Editing a minibinder against a Rubripirellula SprT-like protein

The surface this binder covers on its target, an SprT-like family protein from Rubripirellula, combines a long loop with a neighboring helical patch that mixes charged and hydrophobic side chains. The binder is a helical chain of 63 residues. All structures and outcomes here are computed, and none is measured in a lab.

Target sequence: MPTSDAEGKSEPTGGAAFSAKVQQLLLALLDDQLLYGRVRDVLTQLPAEVIEDFSEDPRFSITKLQQNASGKQTLWMALPSHDGKGSRCVVLKARLASCDLKFSRYIIAHELAHAYLRNGVWREHTDIEDAADALAAHWGFEKPDRLQVRSIFPS

Starting binder: SETLWERFVRLSFRLGLEGSDDPDLIDEAIGIAEILLANADRLTPQMVYDVQRARYFFREMRQ

The predicted pose of the binder on its target:
């Protein structure tokens, strides 16, 4: 089935090509089926143009945060690079598989929003965290009121 | 001979990918981030975005 023939119009969020691109973005999560399902559910709500942008960018990836035996965390997903373009990684904590579902979806969408905005129109916002929240909300993933006190991301 | 940008990239690799938690390296990375952001007009929008995100994570590491 040719994936390049799918209709990539801005409103449709389905179809075989869209689904294939979503599956390819999830390959690093295959060993964590709960997290896989939650990230898949968020990705399928995003506009086709966003999925296309991620799929076409070799610097984009979704992966799980790893911890070593001493509990050290590697939280970095948008590492700077010598050429200034960065890595465009989305690195997700493993606990997003089991925490509150609405909170988990918000965090996942928030991180995906950062990855999208970083290469696009973020310059029209004065605060990149506010911009990421606004975009995630536009996608249907509002910040939960009762969980916002525990955010580990910038205010 | 290494620029501040090049140093920041190396420190971000050490702290973010290699998992170092050396407080001297963290403090140095935060200091460089502040200098880079004070001169943000010399950076691309992507570089500014990356420095802001990295600075947040380095500050979290120090808490």
């Amino acid at each position: 089935m040719p994936t390049s023939d799918a209709e990539g119009k801005s409103e449709p969020t389905g179809g075989a090509a869209f689904s294939a691109k979503v599956q390819q973005l999830l390959l690093a999560l295959l060993d964590d089926q709960l997290l896989y399902g939650r990230v898949r559910d968020v990705l399928t709500q995003l506009p086709a143009e966003v999925i296309e942008d991620f799929s076409e960018d070799p610097r984009f990836s979704i992966t799980k945060l790893q911890q070593n035996a001493s509990g050290k965390q590697t939280l970095w997903m948008a590492l700077p690079s010598h050429d200034g373009k960065g890595s465009r990684c989305v690195v997700l904590k493993a606990r997003l598989a089991s925490c509150d579902l609405k909170f988990s979806r918000y965090i996942i969408a928030h991180e995906l929003a950062h990855a999208y905005l970083r290469n696009g129109v973020w310059r029209e916002h004065t605060d990149i965290e506010d911009a990421a929240d606004a975009l995630a909300a536009h996608w249907g993933f509002e910040k939960p009121d009762r969980l916002q006190v525990r955010s580990i991301f910038p205010s | 001979s290494e620029t501040l940008w090049e140093r920041f990239v190396r420190l971000s690799f050490r702290l973010g990918l290699e998992g170092s938690d050396d407080p001297d390296l963290i403090d140095e990375a935060i200091g460089i981030a502040e200098i880079l952001l004070a001169n943000a007009d010399r950076l691309t929008p992507q570089m500014v975005y990356d420095v802001q995100r990295a600075r947040y994570f380095f500050r979290e590491m120090r808490q």

Each variant makes a few edits to the best binder so far, called the parent sequence.

Only variants predicted to improve binding are kept. Does F8->W with M47->G and F58->I qualify?

Result: It doesn't; predicted binding falls sharply. In the parent sequence, F8, M47 and F58 rest against the target's P80, G84 and W76, respectively. The variant has no reliable placement on the target. A larger ring may crowd P80, and glycine may loosen the binder's third helix, but the effects cannot be separated.

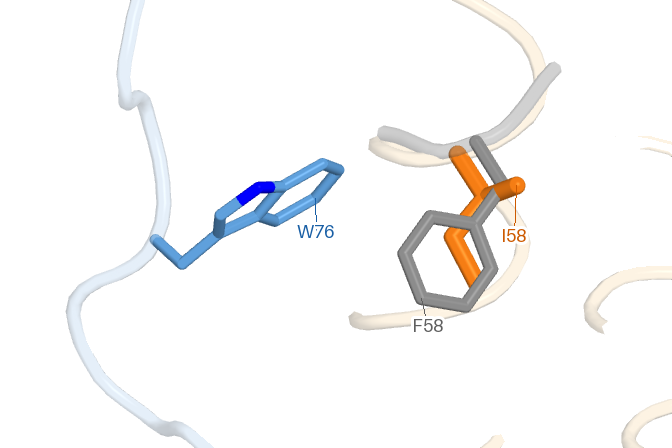
F58->I near target W76, overlaid on the parent pose, with the old side chain gray, the new one orange and target residues blue. The close-ups each come from a single predicted structure, whose polar contacts are dashed; a bond that most other predictions lack is treated as absent in the text.

In which direction do R53->S and Y56->V push predicted binding?

Result: Steeply downward. R53, on the third helix, forms salt bridges with the target's E111 and E129 and lies against H114 and I128. Serine, short and uncharged, only grazes I128. Neither residue at binder position 56 makes a lasting contact, so the lost charge pairing is the likelier cause. A new contact between binder Q52 and target W122 does not compensate.

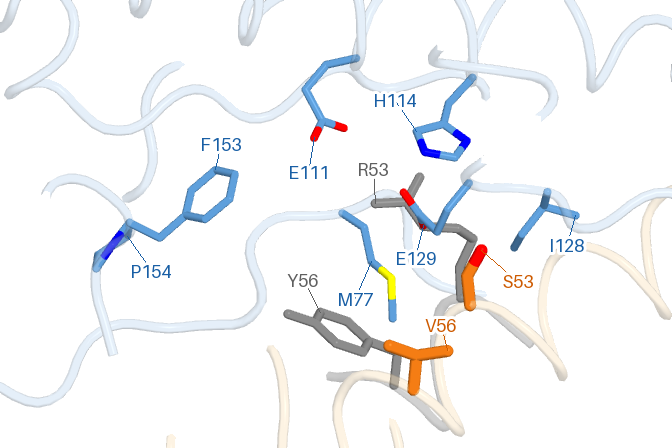
R53->S and Y56->V with target E111, H114, I128 and E129.

Would Q52->D and F57->Y leave the binder holding the target any differently from the parent sequence?

Result: Yes, more weakly in the prediction. Q52 leans on the target's I128, a contact the shorter, charged aspartate gives up. Tyrosine at 57 keeps phenylalanine's packing on target L75 and W76. The binder also shifts: Q46 moves from target R118 to K85, and R53 reaches target A78, while Y49 loses its hydrogen bond and packing with target H114.

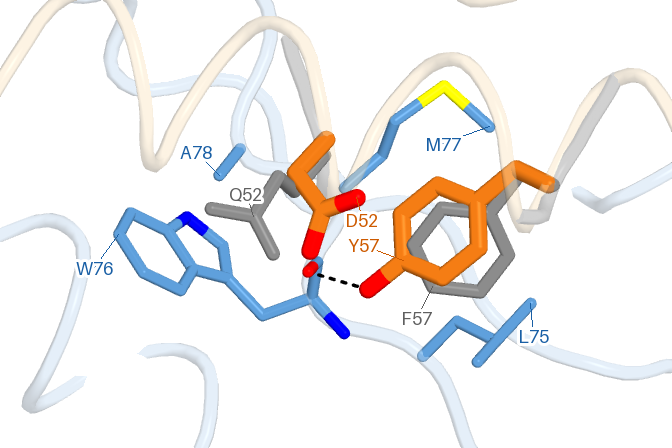
F57->Y and Q52->D with target L75, W76, M77 and A78, the old binder overlaid on the new pose.

Does the variant with W5->L, M47->Q and D50->R weaken or strengthen the modelled association?

Result: It weakens it greatly, leaving no dependable pose. W5, on the first helix, packs on target P80 and hydrogen-bonds to the backbone of S81 and H82, which leucine's side chain cannot do. D50 pairs with target R118, so arginine would put like charges together. Either could matter, as could changing M47 beside target G84.

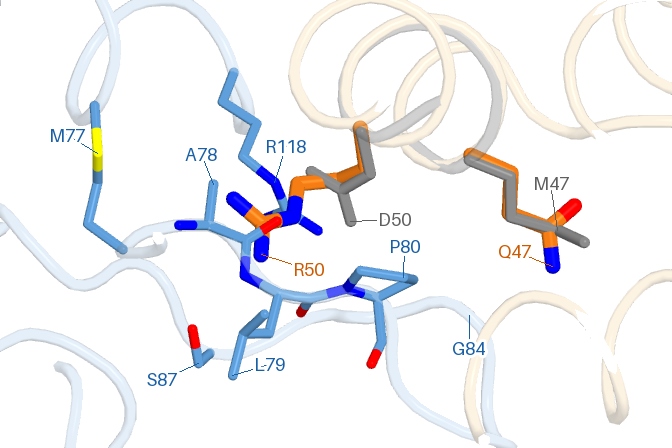
D50->R and M47->Q overlaid on the parent pose near target P80, G84 and R118.

Do L17->V, Q46->L and F57->L meet the requirement of better predicted binding?

Result: They do; predicted binding goes up, and this variant becomes the parent sequence. L17 only brushes target T74 and L79, whereas valine packs on W76. L46 keeps glutamine's contact with target R118, perhaps suiting the hydrocarbon stem of that arginine. Position 57 trades target L75 and W76 for M77.

Binder G16 also gains backbone hydrogen bonds to target L75 and W76, and M61 meets L75, although W5 loses its bond to target H82 and D50 leaves P80. Smaller side chains may let the loop settle closer, but no single edit can take the credit.

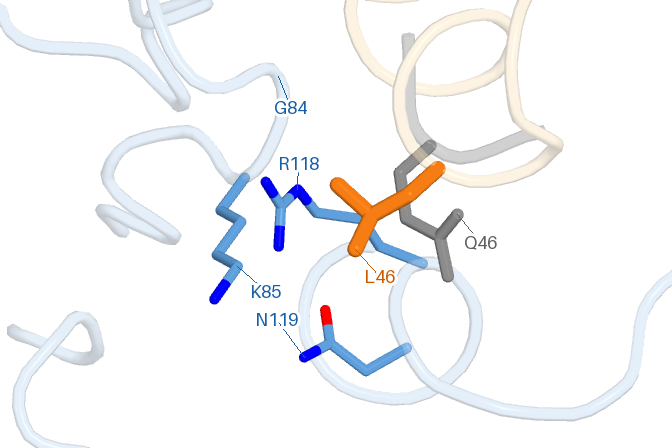
Q46->L with target G84, K85, R118 and N119.

Which way do E6->R, L15->W and R53->M move predicted binding?

Result: Far downward, with no settled pose. Methionine has much of arginine's reach but no charge to pair with target E111 and E129. The other edits reverse the charge of E6, which touches target H82, and add bulk at L15, which just reaches target L75.

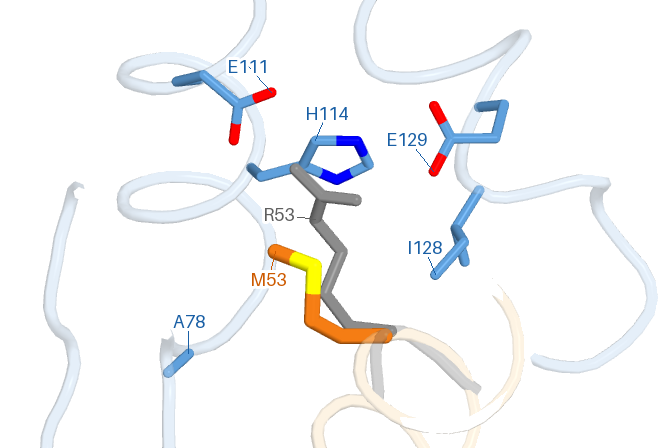
R53->M overlaid on the parent pose near target E111, H114 and E129.

Would V17->L, L46->E and R53->K change how the binder is expected to bind?

Result: Yes, it is expected to bind much more weakly, and its position is uncertain. The edits replace V17 against target W76 and L46 against target R118. Lysine keeps the charge of R53 but lacks the broad, forked tip that may help it span target E111 and E129. That remains an inference, given the accompanying edits.

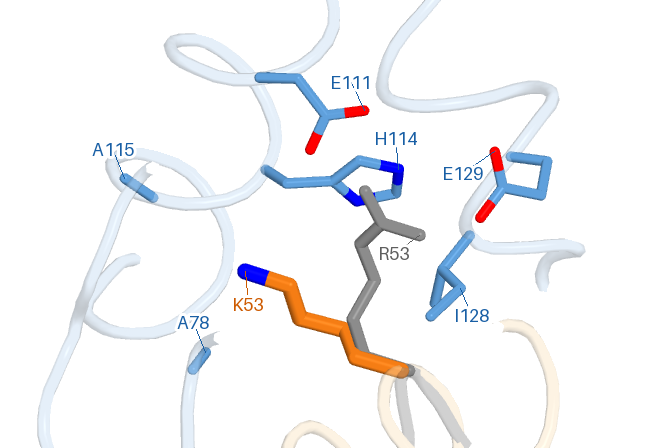
R53->K overlaid on the parent pose near target E111, H114 and E129.

Is the predicted association weakened or strengthened by V17->I, Y49->R and A54->I?

Result: It is greatly weakened, with no trustworthy pose. Y49 hydrogen-bonds to target H114 and nestles among H114, L117, R118, W122 and I128. Arginine would remove that ring and bring a positive charge near R118. The isoleucines also add bulk where V17 meets target W76 and A54 skims M77.

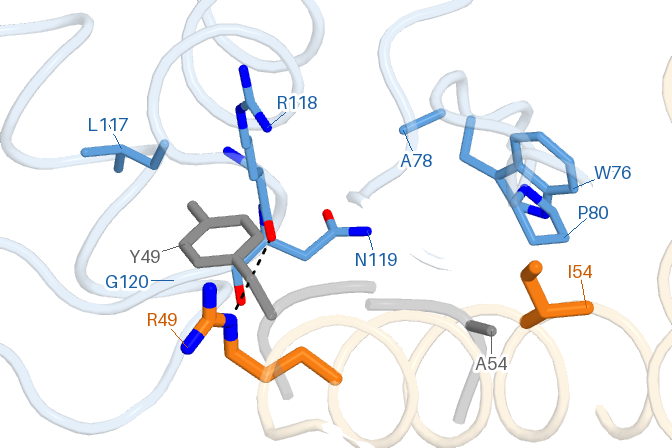
Y49->R and A54->I with target W76, L117 and R118.

Does the variant with G19->N, L46->M and D50->H qualify as a predicted improvement?

Result: It doesn't; predicted binding drops steeply, and no clear pose emerges. Histidine lacks the negative charge that D50 offers target R118, while methionine changes the neighboring contact with that same arginine. G19, in a binder loop, passes close to target N68 and K72 through T74, where a side chain may be awkward.

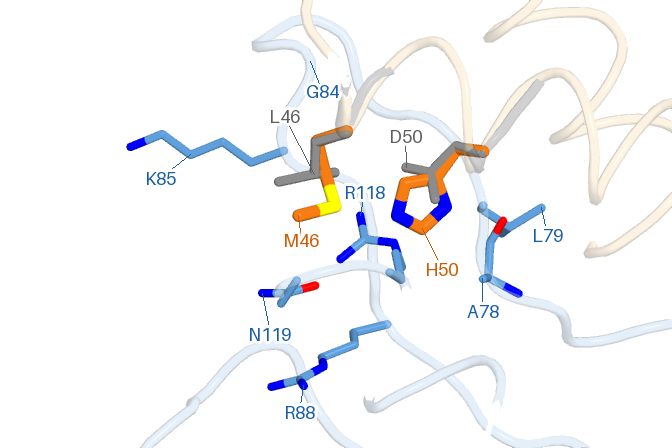
D50->H and L46->M overlaid on the parent pose near target K85, R118 and N119.

In which direction do G16->M, G19->T and L46->E push predicted binding?

Result: Downward. G16 makes backbone hydrogen bonds with target L75 and W76; methionine loses them and packs on L79 instead. V17 also reaches target L79, while M61 leaves L75. T19 makes only glancing contacts, and E46 still lies against target R118 without a salt bridge. The side chain at 16 may keep the backbones apart.

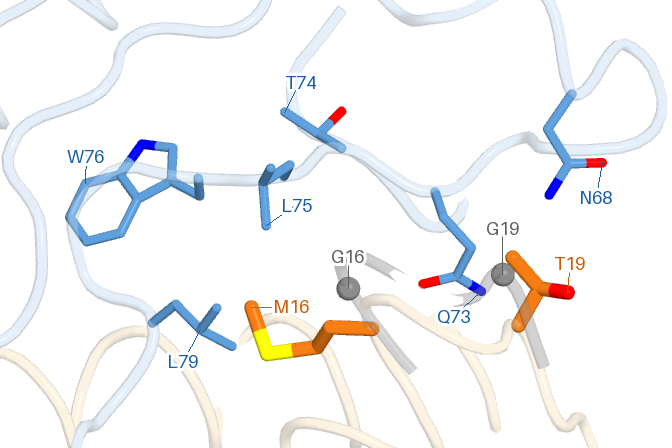
G16->M and G19->T with target N68, Q73, L75, W76 and L79.

Would F8->L and E18->D make any difference to predicted binding?

Result: Yes, it becomes much weaker, with no reliable pose. F8 packs on target P80, while E18 only brushes N68 and T74. Aromatic rings stack well against proline, which could explain why leucine is a poor substitute, though the shorter acid at 18 may contribute.

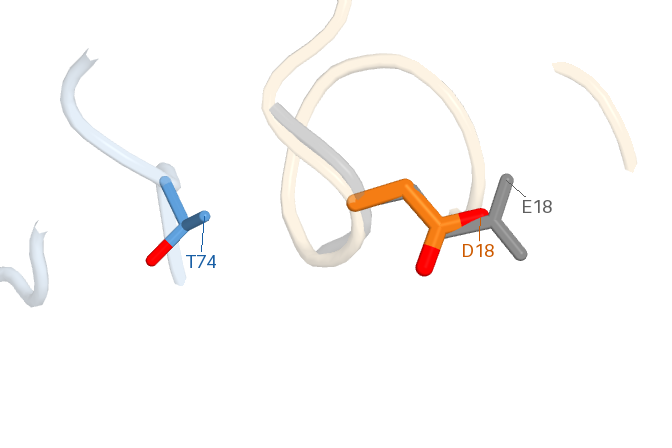
E18->D overlaid on the parent pose beside target T74.

Do P45->S and Y56->I weaken or strengthen the modelled association?

Result: They weaken it greatly. In this parent sequence, P45 grazes target W122 and Y56 packs on E129; neither replacement holds a contact. The binder shifts, losing the G16 backbone bonds and a salt bridge between its D21 and target K72. Proline may help position the start of the third helix, but the local contacts alone hardly explain so large a drop.

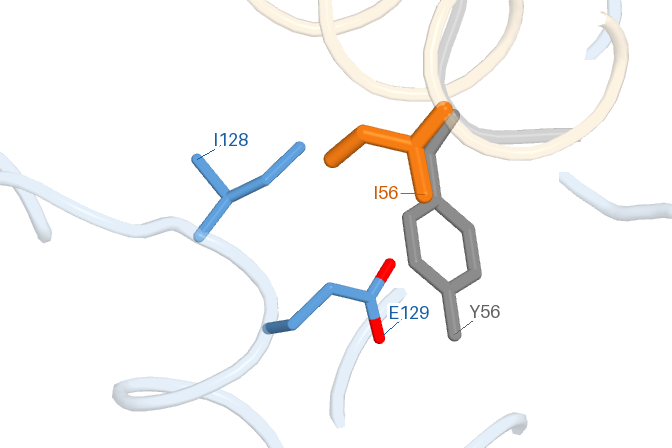
Y56->I with target I128 and E129.

Do L25->D and Q52->M earn a place by improving predicted binding?

Result: They do; predicted binding rises, and this variant becomes the parent sequence. Q52 touches target I128, whereas methionine packs on both I128 and W122, a hydrophobic pair suited to its flexible, nonpolar chain. Position 25, on the second helix, has no lasting target contact either way. M52 is therefore the likelier contributor, though it is never tested alone. The gain comes despite G16 losing its bond to target W76.

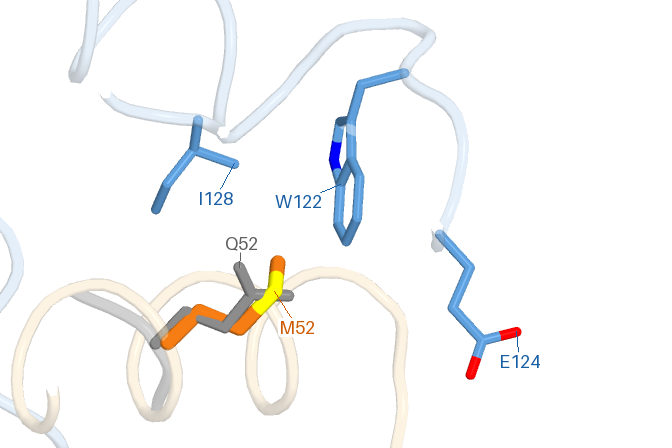
Q52->M with target W122, E124 and I128.

Where do Y49->T, D50->T and M61->W send predicted binding?

Result: Steeply downward, without a dependable pose. Threonine is probably too short to fill the place of Y49 between target H114 and W122, and it cannot reproduce the salt bridge from D50 to target R118. M61 has no regular target contact in this parent sequence.

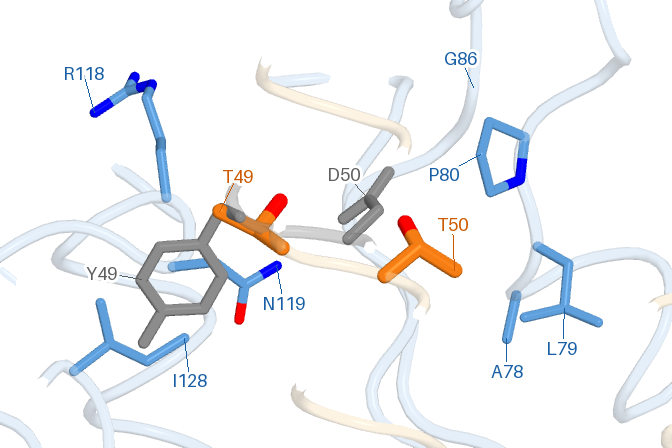
Y49->T and D50->T with target P80, R118 and I128.

Would L46->W, Y49->I and M61->L leave the binder binding any differently?

Result: Yes, far more weakly in the prediction, with its placement unresolved. Isoleucine is hydrophobic but lacks the ring of Y49 and the hydroxyl available to target H114. Tryptophan may be too large where L46 meets target R118 and N119. The edit at 61 removes no steady contact.

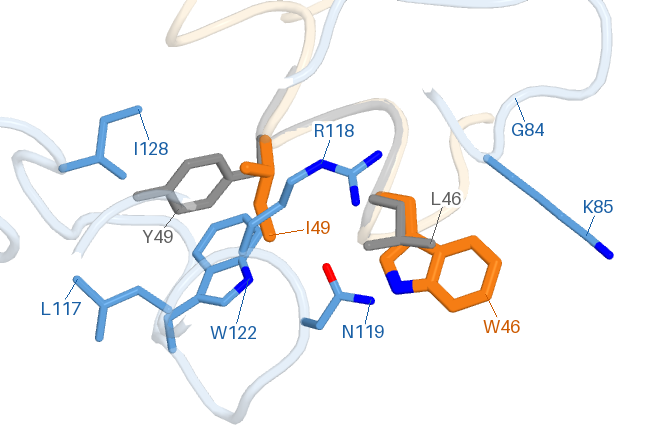
Y49->I and L46->W overlaid on the parent pose near target R118, N119, W122 and I128.

Does the variant with E6->D, S12->A and F58->L weaken or strengthen the predicted association?

Result: It weakens it greatly, and no convincing pose remains. E6 touches target H82 and S12 touches P80, while F58 no longer has a regular target contact. All three side chains shrink, which might loosen the grip on the loop or the binder's own packing, but the contacts do not single out a cause.

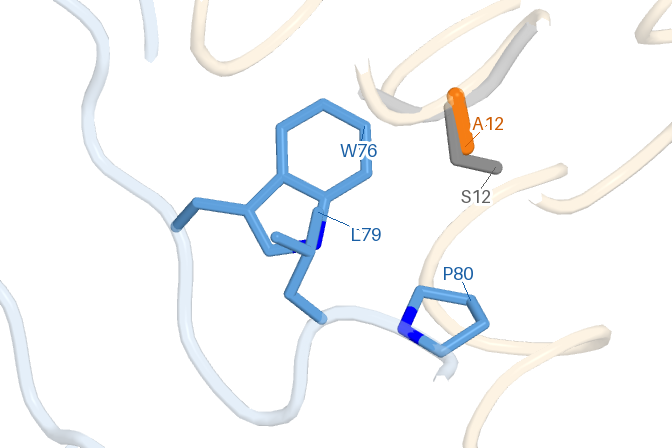
S12->A overlaid on the parent pose near target W76, L79 and P80.

Do P45->F, M47->N and Y49->W qualify as a gain in predicted binding?

Result: They don't; predicted binding falls sharply, with no secure pose. Tryptophan keeps an aromatic ring at 49 but changes its shape and the position of its hydrogen-bonding group relative to target H114. The variant also replaces P45 near target W122 and puts a shorter, polar residue where M47 meets target G84.

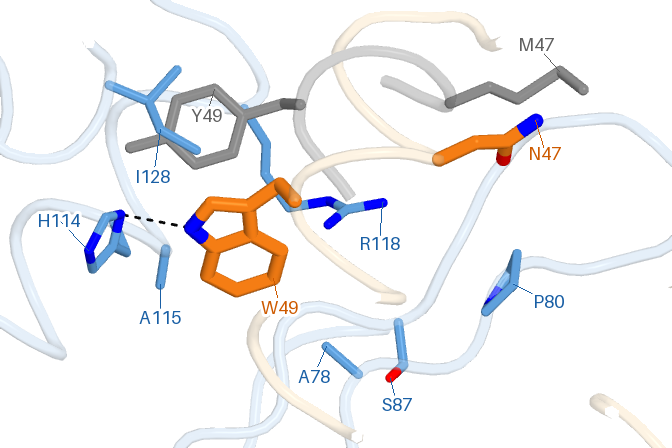
Y49->W and M47->N with target P80, H114, R118 and I128.

The best design overall carries L17->V, L25->D, Q46->L, Q52->M and F57->L. It is predicted to bind far better than the starting binder, with a confidently modelled interface.

Final binder: SETLWERFVRLSFRLGVEGSDDPDDIDEAIGIAEILLANADRLTPLMVYDVMRARYLFREMRQ

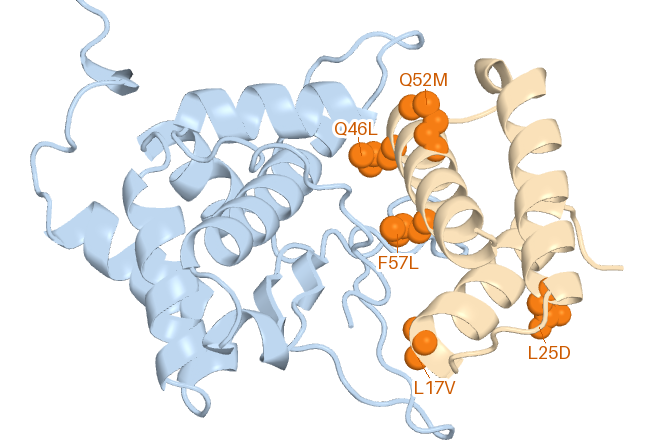
The final complex, with the target pale blue, the binder pale orange and side chains that differ from the start as orange spheres.

Against the target's helical patch, the predictions favor a binder with tyrosine at 49 bonding to H114, aspartate at 50 pairing with R118, and arginine at 53 bridging E111 and E129. Every variant altering one of these fares far worse, though always with other edits present. Around them, the predictions favor moderate hydrophobic side chains: L46 against target R118 and N119, M47 against G84, and V48 and M52 against W122. Binder Y56 covers target E129.

Along the target's loop, they favor binder W5, F8, V9 and S12 gathered around P80, with E6 beside target H82, the backbone of E18 bonding to N68, and D21 pairing with K72. Binder V17 and L57 arrive with an improvement but are not among the final steady contacts, so their role is less certain. The predictions argue against removing the charge pairs, resizing the rings at binder positions 8 and 49, or adding side chains at glycines 16 and 19.